# Mutating a nanobody against a right-handed beta helix domain-containing protein

The target is a right-handed beta helix domain-containing protein from unclassified Bacteroidota.

Target sequence: MDNATVLSSDFGIGHLWECGAGFSFEENDFSKYFDGPVSNYFGIIINNSEAVNEVYKNNFSGLSYANYADRKNWGGTDYEGPTYYCNENEKNYADFYVVDKLLNHSPHSGIVSFQGDDNHVAGNTSTQNEARWHFYNGGEHLVAYYYNQNNSIEIPELSKTHHVARVPKNLTYTCPSHYGGSADL

Starting nanobody, numbered sequentially rather than by an antibody scheme: QVQLQESGGGLVQAGGSLRLTCALSERTFPILAMGWFRQPPGKEREFVASLDWVFGTTHYTDSVKGRFTISRDNAENTLYLQMNSLKTEDTAVYYCAAEAPGPLDDPGSYDYWGQGTQVTVSS

Here is the predicted structure of the unmutated complex.
Amino acid sequence: MDNATVLSSDFGIGHLWECGAGFSFEENDFSKYFDGPVSNYFGIIINNSEAVNEVYKNNFSGLSYANYADRKNWGGTDYEGPTYYCNENEKNYADFYVVDKLLNHSPHSGIVSFQGDDNHVAGNTSTQNEARWHFYNGGEHLVAYYYNQNNSIEIPELSKTHHVARVPKNLTYTCPSHYGGSADL
Amino acid sequence: QVQLQESGGGLVQAGGSLRLTCALSERTFPILAMGWFRQPPGKEREFVASLDWVFGTTHYTDSVKGRFTISRDNAENTLYLQMNSLKTEDTAVYYCAAEAPGPLDDPGSYDYWGQGTQVTVSS
């Protein structure tokens, strides 16, 4: 298990992933350590990674952009690209932020079109809701975001989403630990 | 609230140089990218240069490549545009813009704009 701490006088990046095989970032704590005069604090940046990628059960607190995806992060299928499941967000400016800074939009820009599905909700939470964005999608492809409507901290507020189809479900995701019984209480 | 203020414009002869400065005011929110746009007399605003604040990459419109350089000073919250070998066609009001969730050459991608600074290049 990797623990990453954001540390910067100008801006900080907890983890940067570019161009590669699939990855999984699981059960890490990303929090702001230092506050500079003009800085961006990032939890995870994904840039030009079209593979199956998972950001699972991490804690993101006090950041500028907890999860930031730029350029080509969609592999062209329903599951090639980053999926964000069971992450806990607190006091971030943006919890999930997708940008498309390509000057002539690529069909692979943005992220995968689904966060969850009819049988599986995303399970991400946002508490102490100071965020401007729960989920901002600056890509051309709509993102369908599946959430448990019976848990208020899992509900992405309409005014804090952009280009995201909010799909309410009556499903609970227990968010099990993948590392030998570490409990998420 | 973000406020952008351009400075460094003025009258210059063709072949000369100017350095534009864009100062950001106090901010509590992050900036992802900044850019320079210009509006020539009687024309629509057009892209000049952009800087991706995250990766430090730059992009320029073709007509200014090799003559203009965009740069930043993170410690001073300042964006620069060094303009060399100026031509009369460079005459315009130059605008600084910030926060670009979409394509960096699209003015619609930017949420914050300065008031503009006039650059006039005489022959």

Every structure and binding effect here is a computed prediction, with nothing measured experimentally.

## Trial 1: I31N + F55Y + P103S + D105Y

In the starting parent, I31 (CDR1) makes a backbone hydrogen bond to target N40, and F55 (CDR2) rests against target L16 and N47. In CDR3, P103 meets target H105 and D105 meets target L103. The predicted effect is negative. No reliable pose emerges, leaving the cause unclear.

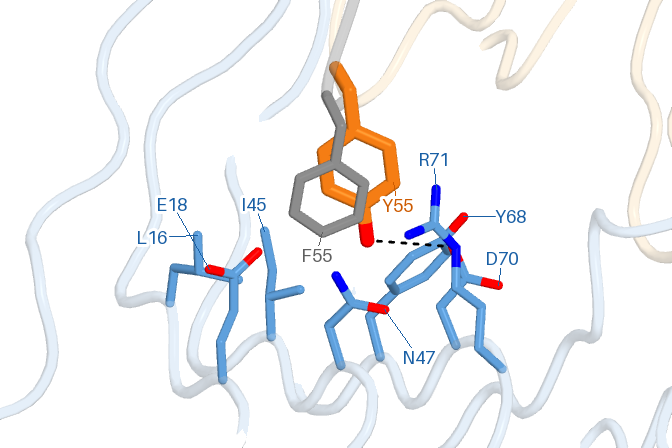
F55Y near target L16, N47 and D70, with the old side chain gray, the new one orange and target residues blue. Only one of the repeated predictions is pictured each time, with dashes for its possible hydrogen bonds; the discussion ignores those that don't recur across predictions.

## Trial 2: A100G + L104F

In CDR3, A100 grazes target K101, while L104 lies against that same lysine. The pair has a negative predicted effect. The complex is too uncertain to implicate either mutation.

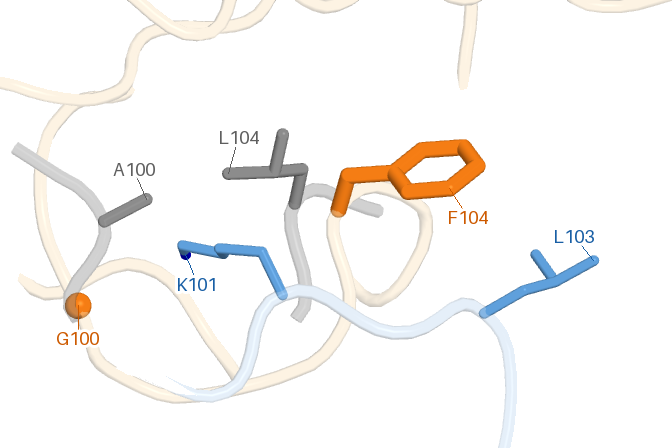
L104F and A100G beside target K101 and L103.

## Trial 3: P30K + W53Q + H59M + P103Q

P30 (CDR1) nestles among target N40, S64, Y65 and Y93. In CDR2, W53 brushes target F11 and N40, and H59 contacts target L103. Binder P103 meets target H105. The predicted effect is negative, with no dependable pose. Removing two prolines may loosen the loops.

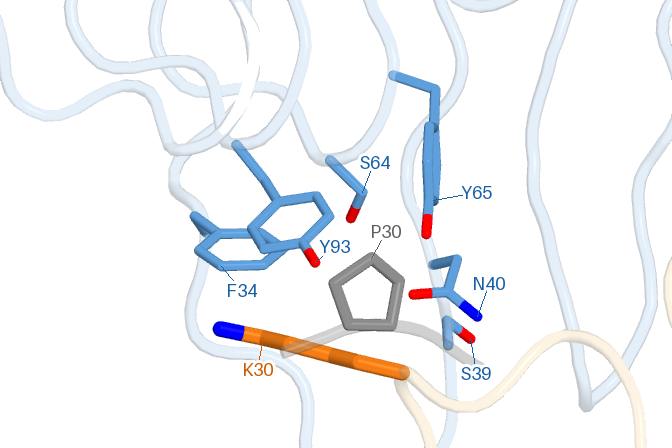
P30K among target N40, S64, Y65 and Y93.

## Trial 4: L104F + D105N

These CDR3 neighbors lean on target K101 and L103, respectively. Mutating both gives a negative predicted effect. The binder cannot be placed confidently, so contacts offer no explanation.

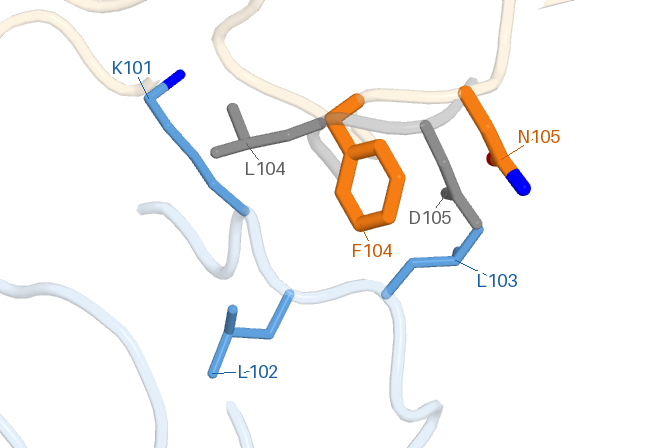
L104F and D105N alongside target K101, L102 and L103.

## Trial 5: L32I + W53L + F55W + P101N

L32 (CDR1) contacts target F42, Y65, Y68 and Y97, and its backbone hydrogen-bonds to target K101. W53 skims target F11 and N40, while F55 meets target L16 and N47. P101 (CDR3) pairs backbones with target D100 and touches target Y136. The predicted effect is positive, and this becomes the parent.

W55 adds packing against target I45 and R71 and a hydrogen bond to target D70, plausibly because indole offers a broader ring and an NH donor. L53 settles against target F11, and binder E99 hydrogen-bonds to target Y65. These gains apparently outweigh the losses: I32 retains only target F42, Y65 and Y68, N101 retains only target Y136, and binder D52 loses its salt bridge to target R71. No mutation can be credited alone.

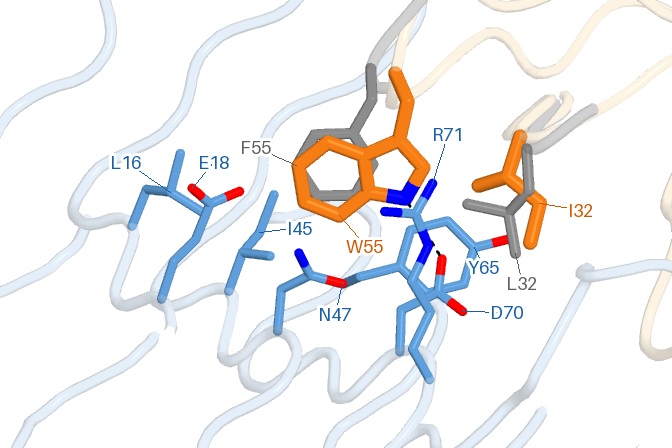
F55W and L32I with target L16, I45, Y65, D70 and R71.

## Trial 6: L53I + W55F + N101G + P103D

L53 contacts target F11, W55 hydrogen-bonds to target D70, N101 meets target Y136, and P103 skirts the target's D100–L103 loop. Together, the mutations have a negative predicted effect.

F55 keeps similar packing but cannot donate that hydrogen bond, while I53, G101 and D103 make only glancing contacts. Binder D52 regains target R71, but E99 loses its bond to target Y65. A looser fit is the likely cause.

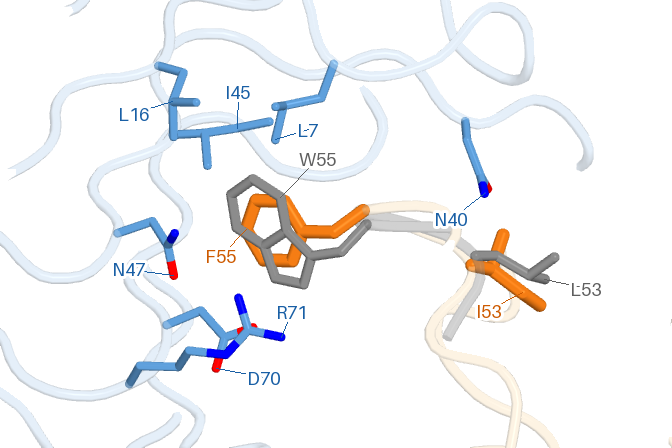
W55F and L53I near target L16, N40, N47 and D70.

## Trial 7: L53G + N101D + P103A + L104A

L53, N101 and L104 rest on target F11, Y136 and K101, respectively, and P103 brushes the target's D100–L103 loop. The predicted effect is strongly negative. No credible pose remains, perhaps because trimming both leucines removes too much hydrophobic surface.

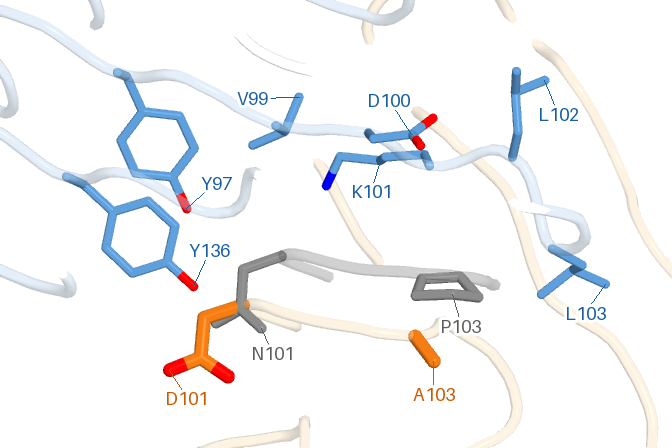
N101D and P103A near target D100, K101, L103 and Y136.

## Trial 8: D52E + P103G

D52 (CDR2) forms a salt bridge with target K101 close to the like-charged target D70, while P103 makes only light contact. A strongly negative predicted effect follows, and the pose is unresolved. A longer acid might upset this charge arrangement, or glycine might make CDR3 too flexible.

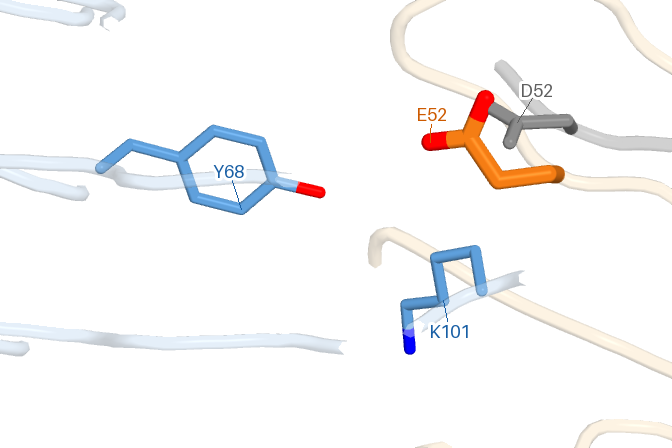
D52E beside target Y68 and K101.

## Trial 9: P30L + P103K

P30 sits against target S64, Y65 and Y93, with a backbone hydrogen bond to Y65. P103 grazes the target's D100–L103 loop. The predicted effect is negative.

L30 makes backbone hydrogen bonds to target N40 and Y65 but packs only against Y93. K103 hydrogen-bonds to target D100 and H105. The added bonds may not repay the lost packing and proline rigidity.

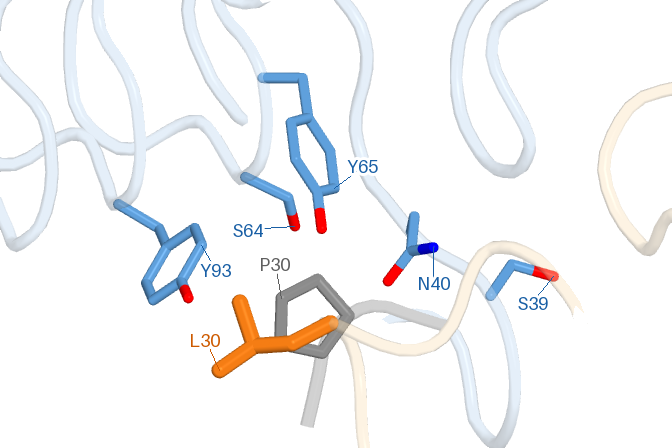
P30L among target N40, S64, Y65 and Y93.

## Trial 10: V54E + W55Q

V54 (CDR2) lies against target F42 and Y68, while W55 spans target L16, I45, N47 and R71 and hydrogen-bonds to D70. Here the predicted effect is strongly negative, without a trustworthy pose. Burying a charge against aromatic rings is probably costly, as is losing the indole.

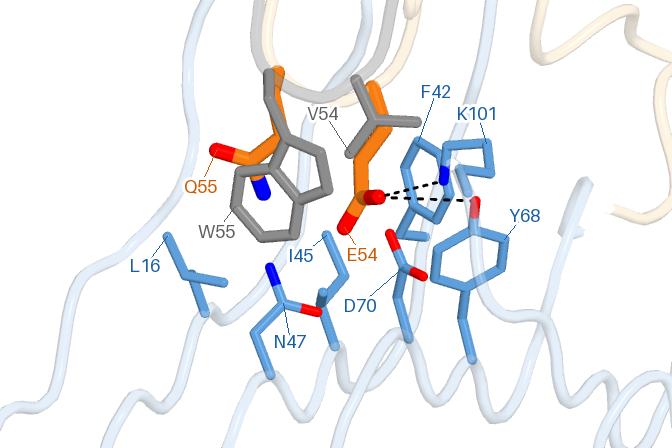
V54E and W55Q facing target L16, F42, Y68 and D70.

## Trial 11: R27Y + N101D + P103S + L104Y

R27 (CDR1) brushes target V38, and P103 skims the target's D100–L103 loop. N101 and L104 contact target Y136 and K101, respectively. The combination's predicted effect is negative.

Y27 has no stable partner, D101 and S103 hydrogen-bond to target Y136 and H105, respectively, and Y104 adds target L102. Binder A100 gains a backbone bond to target K101, but D52 loses its salt bridge to that lysine and W55 loses target R71. Those CDR2 losses may dominate.

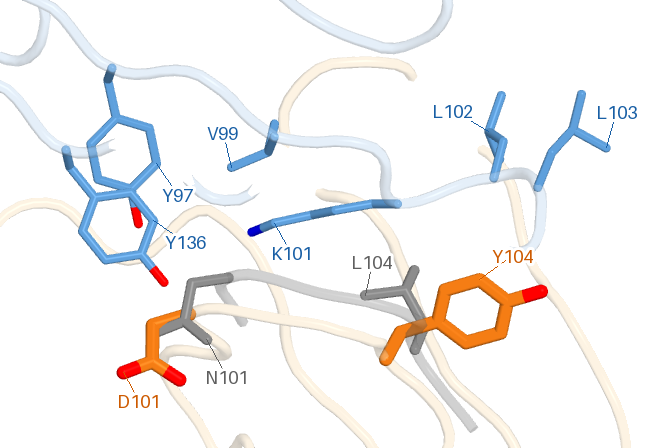
N101D and L104Y near target K101, L102 and Y136.

## Trial 12: I31Y + D105N

The I31 backbone hydrogen-bonds to target N40, and D105 rests on target L103. With a positive predicted effect, both mutations enter the parent. Y31 and N105 preserve the same interactions, so contacts do not explain the gain.

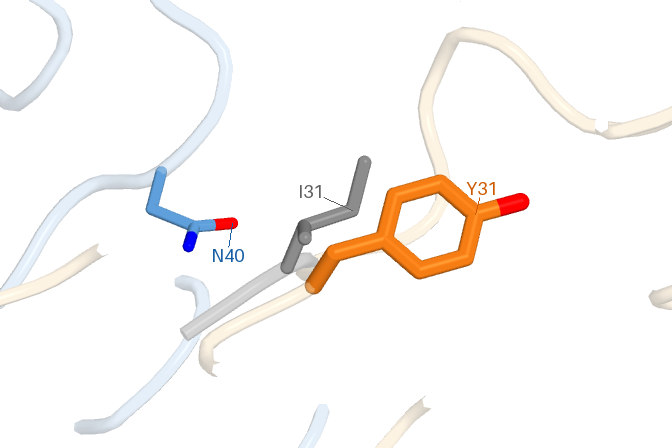
I31Y beside target N40.

## Trial 13: E99D + L104F

E99 (CDR3) hydrogen-bonds to target Y65, and L104 leans on target K101. The predicted effect is positive, and the pair carries forward.

D99 only grazes target Y65, while F104 pairs backbones with target K101 and contacts target L103, which binder H59 releases. Binder A33 and W55 gain packing against target K101 and D70, respectively. CDR3 may now sit better along the target loop. Given trials 2 and 4, any benefit of F104 seems to depend on the surrounding sequence.

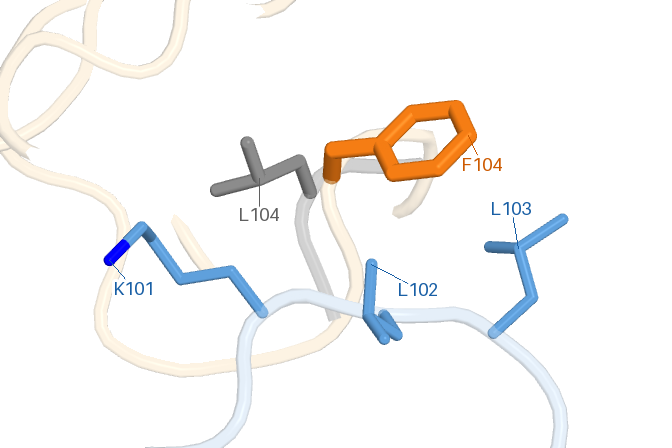
L104F alongside target K101, L102 and L103.

## Trial 14: P30W + G102E

P30 fits against target S64, Y65 and Y93, while G102 (CDR3) lightly touches target D100 and K101. This pair's predicted effect is strongly negative, and the binder's placement is uncertain. Tryptophan may be too bulky here, and glutamate could repel target D100.

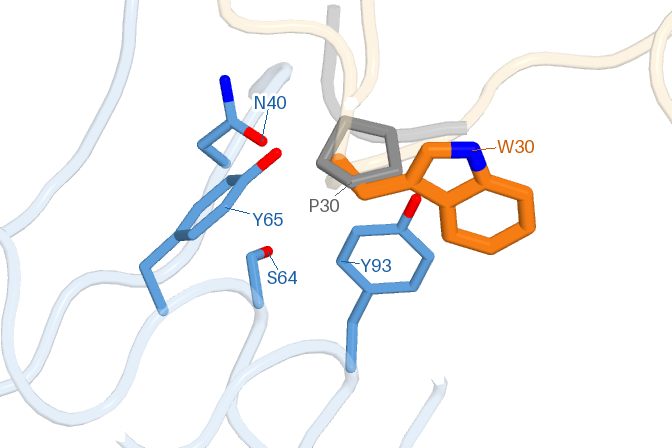
P30W among target N40, S64, Y65 and Y93.

## Trial 15: T28N + A100G

T28 (CDR1) grazes target S39, and A100 brushes target V99 and K101. A positive predicted effect makes this the parent.

N28 has no persistent contact, and G100 only skims target K101. Binder I32 gains a backbone hydrogen bond to that lysine, while A33 and D52 stop packing against it. The benefit may be indirect, through loop adjustment, and trial 2 cautions against crediting A100G alone.

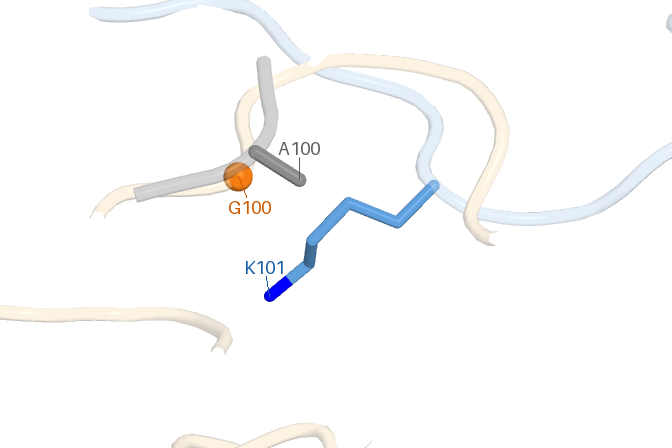
A100G beside target K101.

## Trial 16: V54I + W55F + N101G + F104L

V54 contacts target F42 and Y68, and W55 covers target L7, L16, I45, N47, D70 and R71. N101 hydrogen-bonds to target Y136, and F104 lines target K101–L103. The predicted effect is strongly negative.

I54 keeps its partners, but F55 retains only target N47 and R71, and G101 makes only faint contacts. L104 packs against target K101, as D52 now does, but lacks the backbone bond. Losing packing and hydrogen bonds at several sites probably explains the drop.

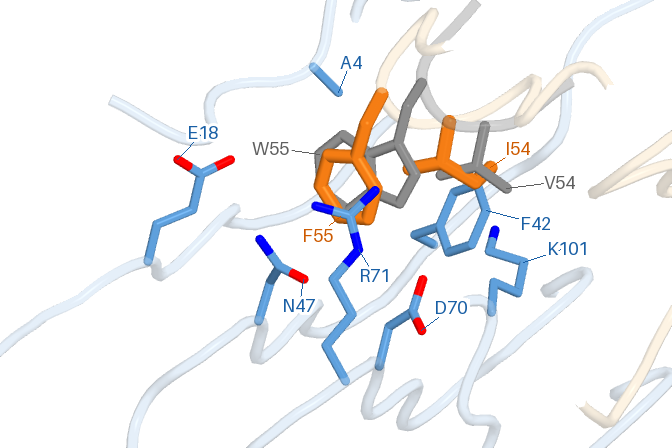
W55F and V54I near target F42, N47, D70 and R71.

## The final design and what the target wants

The best design comes from trial 15 and carries T28N + I31Y + L32I + W53L + F55W + E99D + A100G + P101N + L104F + D105N. Relative to the start, the predicted effect is strongly positive, and the interface is modelled confidently.

Final sequence: QVQLQESGGGLVQAGGSLRLTCALSERNFPYIAMGWFRQPPGKEREFVASLDLVWGTTHYTDSVKGRFTISRDNAENTLYLQMNSLKTEDTAVYYCAADGNGPFNDPGSYDYWGQGTQVTVSS

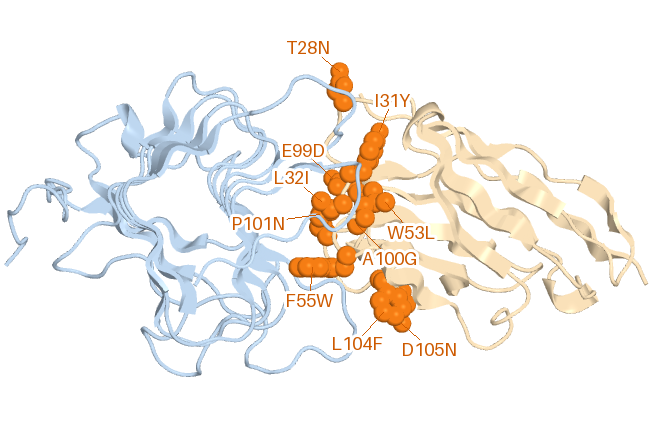
The final complex, with the target pale blue, the binder pale orange and mutated side chains as orange spheres.

Mutations always came in groups, so individual preferences are inferences. In CDR1, the predictions favor aromatic F29 and compact P30 against target Y93, a backbone bond from position 31 to target N40, and aliphatic I32 against target Y65 and Y68.

In CDR2, they favor the short acid D52 paired with target K101, and a small hydrophobic residue at 54 against target F42 and Y68. Tryptophan at 55 supplies both broad packing and a hydrogen bond to target D70.

In CDR3, they favor polar N101 at target Y136 and P103 at target H105. In this sequence context, aromatic F104 and neutral N105 suit the target's K101–L103 stretch.

The predictions disfavor combinations that replace binder P30 or P103, lengthen D52, put an acid at 54 or 102, or shrink W55. Added hydrogen bonds do not reliably help when existing packing is lost.